**Supplementary Note: Sequence edits in a 66-residue minibinder against a thiamine phosphate synthase/TenI domain protein**

The target was a thiamine phosphate synthase/TenI domain-containing protein from Parashewanella; enzymes of this family take part in making vitamin B1.

Target sequence: MTKNLYLITPDFIEDKNAYLDLLKTSIEHFSPQRVQFRSKNLDRKLYIEMARCVSKLCRESGVDIIINADVDIFNELKNEVDGLHLTSADMANIRERPIPRGKLLSGACHNIEQVKIASDMGCDFAVLCPIFKTPSSPKGVPIGWSSFNKIVSSTAMPIYALGGVGIGDYDTAITNGAFGIAAKRGLWVA

The site combined charged and greasy patches. Arg59, Asp64, Asp82 and Lys103 of the target lay near one another, Phe125, Ile174 and Phe179 offered hydrophobic surface, and the loop from Ala156 to Pro158 formed a further edge.

Starting binder sequence: VSPASLAYFERRRRRYRRLLDGLRALYRAGSIPRDQMIRMAAYLIKRAGFSEDDPEYEEEIRRALR

This is the structural model for those sequences.
């Protein structure tokens, strides 16, 4: 049975070909429907260069490519990417859907208020994180499955569970109302 | 309808279809009750750009429930 998976990339490593090979292998192994290109260690110019390479790979693999960037970078790449992912901080500063309806909009949520903001601004889906404490979000307060279920039950928007989860958590996530899981290390073959 | 316009609609349709297929798989597995399935499908169909007045709107809801 095909699982609903949202692969979030680890930070770029300075070996471009090795990075792209790892992404390709991870896509082949996990078969995600979509990839979020996230890399906190790139300046704007290098992020755009790598986003083009990641997009080419994702499109060749039949996978939707969503960039984790600002609206200006999205507009620069609009013909090369399938969507935009906004952080909770980004969503706090945006009142209306900032990209066309033909593109995918994804939002990062940590609580029910942010889920409502994401839904009201027109996100097609969101991630709700962190389920568990993770090194990637050391200051984040874990939501846990009980609170996750309550939040997801309040909305019609599809929500991926994120934060310390991997393939082994998929059935639990679905039981608690998730659309699927999102993961960085849990969907990466290193 | 221009070729560019048609290509745009087909790409939009393909993106939202992938989301709806994922939702439908959960519904067919018994993971989502019917009422929630209808609300989630309608949410996605409206985001894909169908209004309740579009002739295809009700067809897309029915497709999601099959």

The binder met this site mainly through its second and third helices. On helix 2, binder Arg15 and Arg18 paired with target Asp82 and Asp64, while Leu19 and Leu26 covered the hydrophobic surface. On helix 3, Tyr43, Leu44 and Arg47 faced the 156–158 loop and the stretch around Asp124.

No laboratory measurement was made: structures were modelled, and each effect was judged from a structure prediction model's own confidence in the interface. Each design was compared with the best design so far, which changed only when a new design was predicted to be better.

Design 1. The edit p.Leu44Tyr, on helix 3, was a far poorer predicted binder. Leu44 had packed against target Pro158. Tyr44 kept that contact and added packing and a hydrogen bond at Asp124, but binder Arg12 lost its packing on Gly102. The larger, more polar side chain may have suited this spot less well despite its extra contacts.

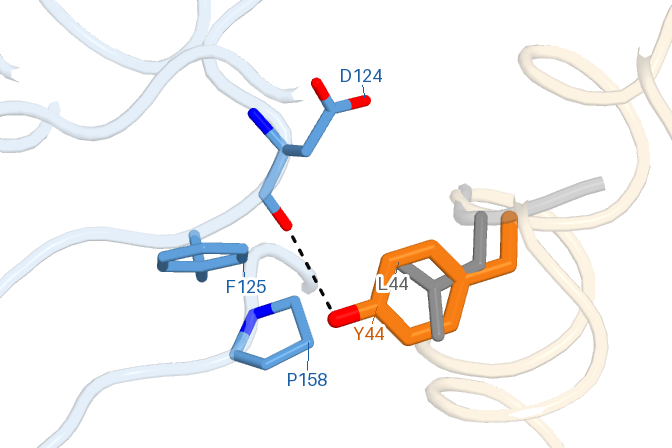
Close-up of p.Leu44Tyr with target Asp124, Phe125 and Pro158; the old side chain is gray, the new one orange and the target's residues blue. Only one of the repeated predictions is pictured each time, with dashes for its possible hydrogen bonds; some don't hold up in repeat predictions, and the text doesn't count them.

Design 2. Three edits were made together: p.Leu19Ala on helix 2, and p.Tyr43Leu and p.Arg47Asn on helix 3. The calculation strongly disfavored the set. Before, Leu19 had packed on target Arg34, Phe125 and Phe179, Tyr43 had covered Asp124 and Ala156 to Pro158, and Arg47 had hydrogen-bonded to the Ser119 backbone. The model gave no reliable placement afterward, so the new contacts could not be read or the blame divided. Shrinking Leu19 and removing the aromatic ring of Tyr43 both plausibly cost packing.

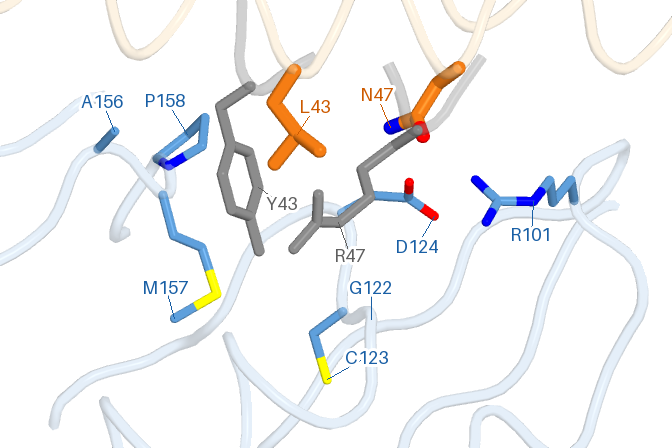
Close-up of p.Tyr43Leu and p.Arg47Asn, laid onto the earlier design's pose, with target Arg101, Gly122, Cys123, Asp124, Ala156, Met157 and Pro158.

Design 3. Here p.Arg47Leu stood alone on helix 3, and it was predicted to diminish binding. Arg47 had hydrogen-bonded to the backbone of target Ser119 and packed on Asp124. Leu47 packed on Gly122 and Asp124, and binder Tyr16 gained a hydrogen bond to Asp124. A likely reason for the loss is that leucine has no polar or charged group to offer beside an acidic residue.

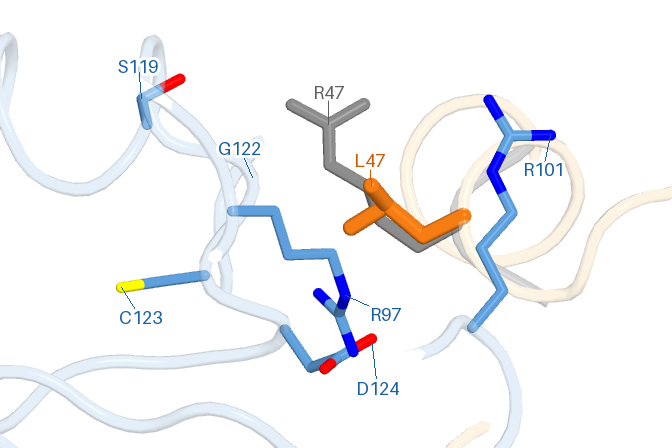
Close-up of p.Arg47Leu with target Arg97, Arg101, Ser119, Gly122, Cys123 and Asp124.

Design 4. The edits p.Arg15Tyr and p.Leu26Lys on helix 2 were combined with p.Arg47Gln on helix 3. Together they were expected to hurt badly. Arg15 had formed a salt bridge with target Asp82, and Leu26 had packed on Ile174 and Phe179. No trustworthy pose emerged for the new side chains. Placing a charged lysine against hydrophobic surface is one plausible cost, but the three effects could not be separated.

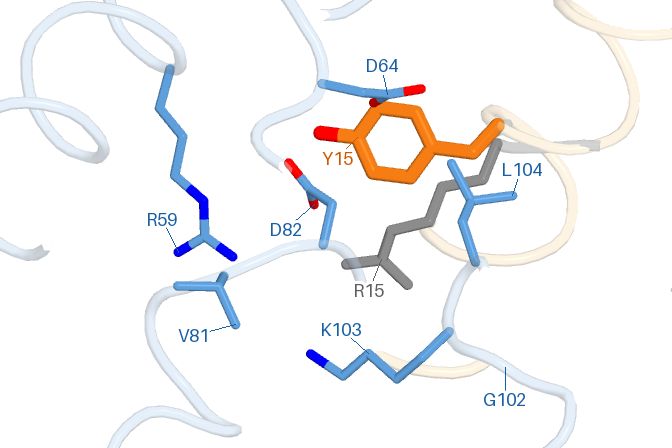
Close-up of p.Arg15Tyr, laid onto the earlier design's pose, with target Arg59, Asp64, Val81, Asp82, Gly102, Lys103 and Leu104.

Design 5. With p.Tyr8Gly, on helix 1, the prediction hardly moved, and the edit was not kept. Tyr8 had only grazed target Pro100 and Arg101, and Gly8 made no steady contact. Little was there to lose, which probably explains the small effect.

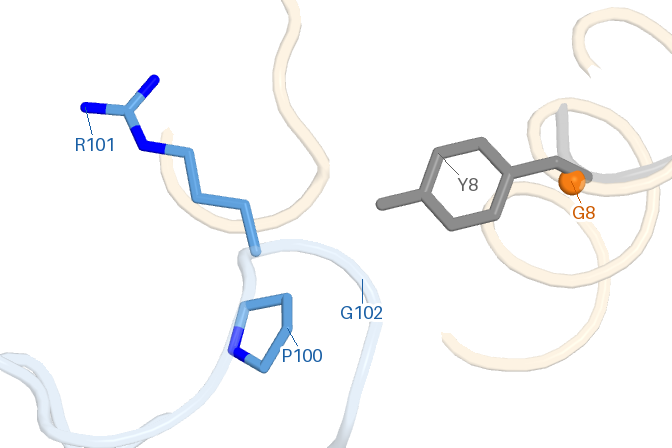
Close-up of p.Tyr8Gly with target Pro100, Arg101 and Gly102.

Design 6. The edit p.Gln36Tyr, on helix 3, gave a poorer predicted binder. Gln36 had hydrogen-bonded to the backbone of target Thr155; Tyr36 lost that bond and only skimmed Val152 and Gly177. Binder Tyr16 gained contacts with Leu104 and Asp124, while Met40 lost its packing on Ala156. The bulkier ring may have fitted poorly here.

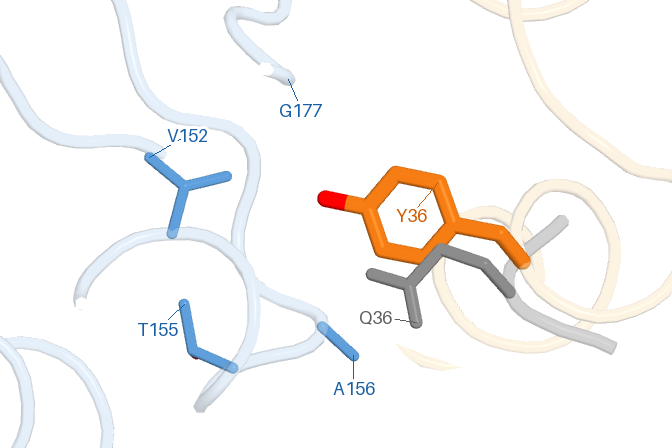
Close-up of p.Gln36Tyr with target Val152, Thr155, Ala156 and Gly177.

Design 7. This design joined p.Arg18Phe on helix 2 to p.Arg39Ser and p.Tyr43Val on helix 3. It was a far poorer predicted binder. Arg18 had formed a salt bridge with target Asp64, Tyr43 had packed along Asp124 and Ala156 to Pro158, and Arg39 had made only a marginal contact with Ala156. The new pose was too uncertain to interpret. Loss of the positive charge facing Asp64 and of the tyrosine ring may each have contributed.

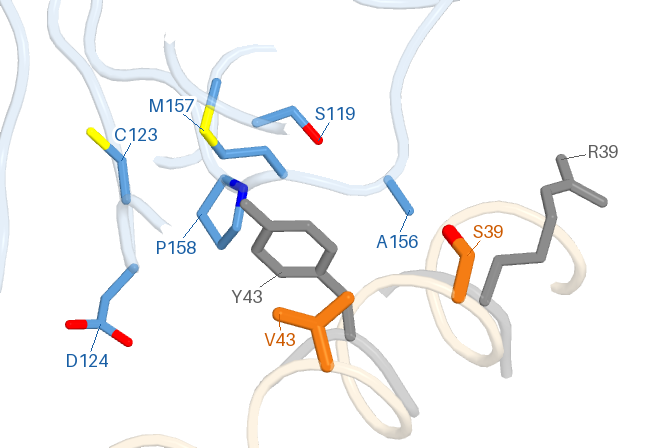
Close-up of p.Tyr43Val and p.Arg39Ser, laid onto the earlier design's pose, with target Ser119, Cys123, Asp124, Ala156, Met157 and Pro158.

Design 8. The three edits were p.Glu10Arg on helix 2, p.Ser31Arg in the loop after it and p.Met40Arg on helix 3. As a set they were predicted to boost binding, and all three were carried forward. Ser31 had scarcely met target Ile174; Arg31 formed a salt bridge with Asp171, hydrogen-bonded to Thr175 and packed on Ile174. Arg40 gave up Met40's packing on Pro158, kept that on Ala156 and hydrogen-bonded to the Gly177 backbone. Residue 10 made no steady contact before or after. The new charge pairing at Asp171 is a plausible source of the gain, though no single edit was isolated.

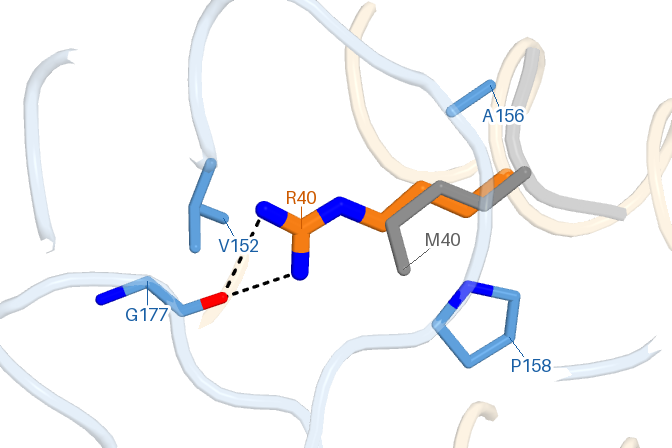
Close-up of p.Met40Arg with target Val152, Ala156, Pro158 and Gly177.

Design 9. The edit p.Gly49Ala, in a loop, was disfavored by the calculation. Gly49 had lain at the margin of target Arg101, and Ala49 made no steady contact, although binder Arg47 packed on Asp124. These contacts do not explain the result; glycine's greater backbone freedom may have mattered in this loop.

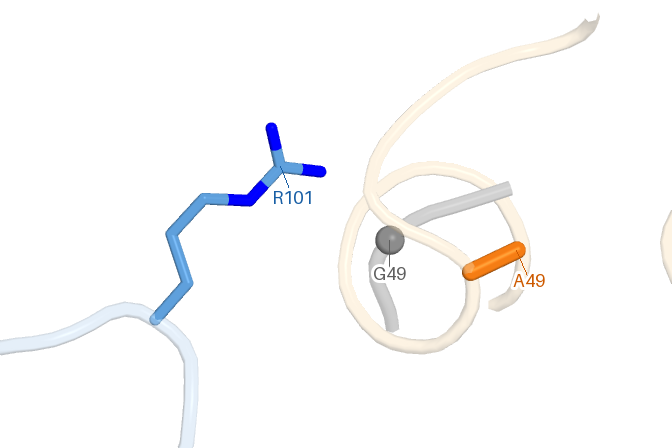
Close-up of p.Gly49Ala with target Arg101.

Design 10. The edit p.Arg15Gln, on helix 2, left predicted binding about level and was not adopted. Arg15 had bridged to target Asp82 and hydrogen-bonded to the Gly102 backbone, but sat near the like charges of Arg59 and Lys103. Gln15 kept a hydrogen bond to Asp82 and packing on Leu104. Losing the salt bridge and escaping the repulsion may roughly have cancelled out.

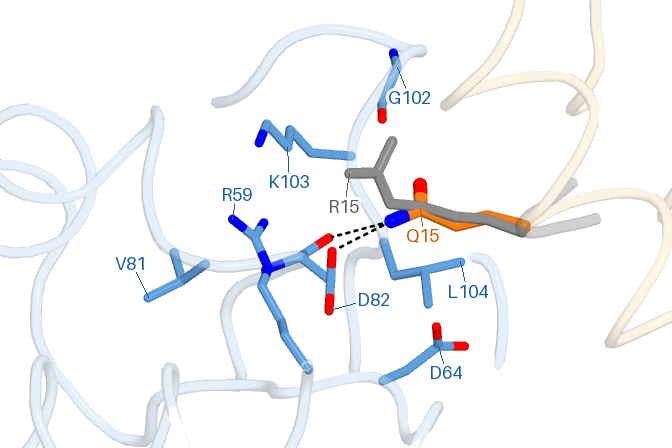
Close-up of p.Arg15Gln with target Arg59, Asp64, Val81, Asp82, Gly102, Lys103 and Leu104.

Design 11. Edits p.Tyr8Trp on helix 1, p.Leu26Ala on helix 2 and p.Arg31His in the following loop were expected, taken together, to hurt. Trp8 packed on target Arg101 and Gly102 but lost Tyr8's hydrogen bond to the Gly102 backbone. Ala26 lost the packing on Ile174 and Phe179, and His31 kept only Ile174, without the salt bridge to Asp171. Lost hydrophobic contact and lost charge pairing both fit the decline, in unknown shares.

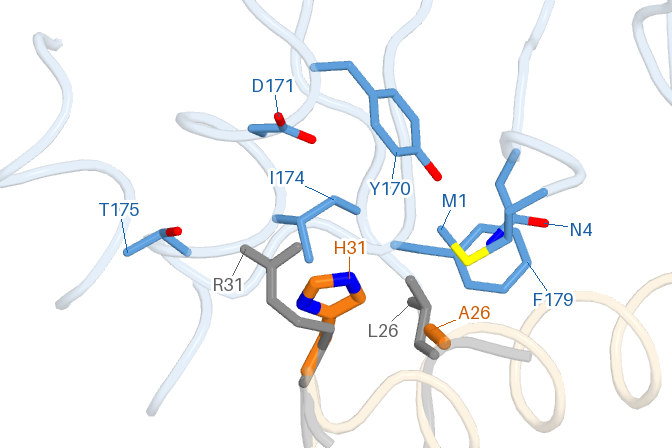
Close-up of p.Arg31His and p.Leu26Ala with target Met1, Asn4, Tyr170, Asp171, Ile174, Thr175 and Phe179.

Design 12. The single edit p.Arg12Ile, on helix 2, was favored by the calculation and joined the best design so far. Arg12 had packed on target Arg101 and Gly102 and hydrogen-bonded to the Arg101 backbone, with its charge close to that of Arg101. Ile12 kept only the packing on Gly102. Relief from the like-charge repulsion probably outweighed the lost contacts.

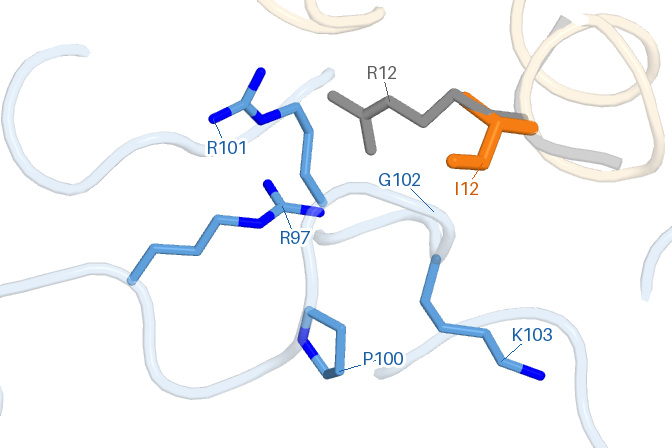
Close-up of p.Arg12Ile with target Arg97, Pro100, Arg101, Gly102 and Lys103.

Design 13. Changing the newer arginine on helix 3, p.Arg40His gave a poorer predicted binder. Arg40 had packed on target Ala156 and hydrogen-bonded to the Gly177 backbone. His40 bonded to the Ala156 backbone instead and packed on Ala156 and Pro158. With one hydrogen bond exchanged for another, the contacts alone do not account for the drop.

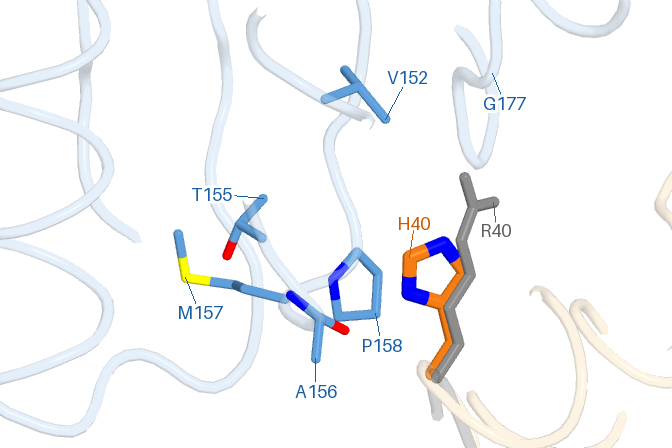
Close-up of p.Arg40His with target Val152, Thr155, Ala156, Met157, Pro158 and Gly177.

Design 14. The edit p.Leu44Phe returned to helix 3 and was predicted to diminish binding. Phe44 packed on target Pro158 as Leu44 had, but binder Arg40 lost its packing on Ala156. As with tyrosine at this position, an aromatic ring may simply have been too large.

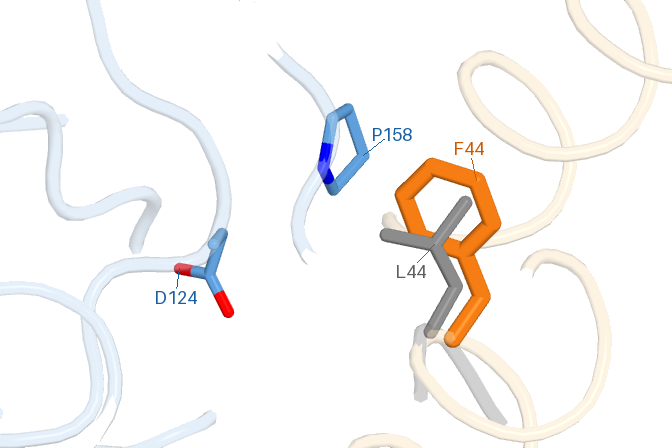
Close-up of p.Leu44Phe with target Asp124 and Pro158.

Design 15. On helix 2, p.Arg18Glu was expected to hurt, and the calculation ranked it below the best design so far. Arg18 had formed a salt bridge with target Asp64 and hydrogen-bonded to the Gly62 backbone. Glu18 lost both and set a negative charge near that of Asp64, so repulsion is the likely cause.

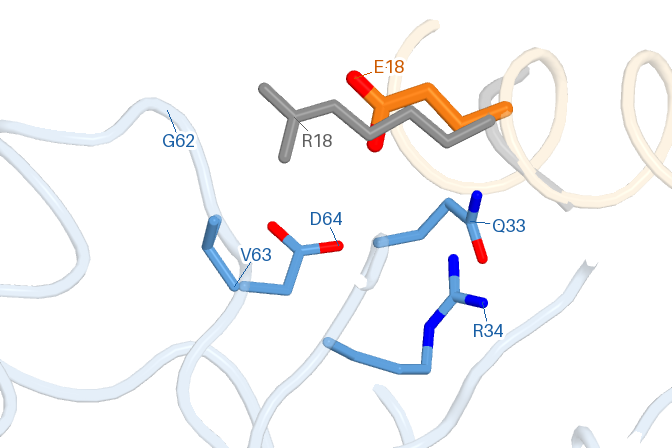
Close-up of p.Arg18Glu with target Gln33, Arg34, Gly62, Val63 and Asp64.

The overall best was Design 12, which carried p.Glu10Arg, p.Arg12Ile, p.Ser31Arg and p.Met40Arg and was a better predicted binder than the start.

Final binder sequence: VSPASLAYFRRIRRRYRRLLDGLRALYRAGRIPRDQMIRRAAYLIKRAGFSEDDPEYEEEIRRALR

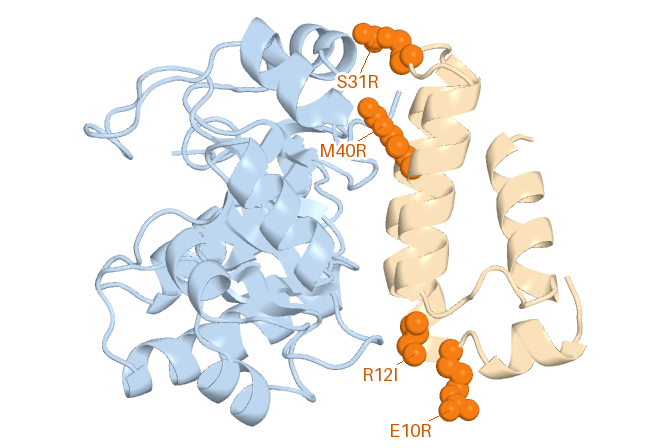
The whole final complex, with the target pale blue, the binder pale orange and the side chains that differ from the start shown as orange spheres.

Taken together, the predictions favor a binder that matches charge closely on this target. Position 18 wants a positive side chain facing Asp64; glutamate there was disfavored on its own. Arginine at 31, near Asp171, appeared in the favored set, and its replacement by histidine in a poorer one, but neither test isolated it. Position 15 tolerated glutamine as well as arginine, so a polar partner for Asp82 may suffice. Near Arg101, isoleucine at 12 was preferred to arginine, which argues against crowding positive charges there.

Hydrophobic contacts need the right size. Leucine at 44 was preferred to either phenylalanine or tyrosine against Pro158. Leucines at 19 and 26, beside Phe179, and tyrosine at 43, along the 156–158 loop, look worth keeping, although they were changed only alongside other edits. Arginine was preferred to leucine at 47 and to histidine at 40, and glycine to alanine at 49. Glutamine was preferred to tyrosine at 36, but its hydrogen bond to Thr155 was absent from the improved Design 8, so that bond does not seem essential. Position 8 mattered little when reduced to glycine. What to avoid, on these predictions, is negative charge near Asp64, surplus positive charge near Arg101 and oversized rings against Pro158.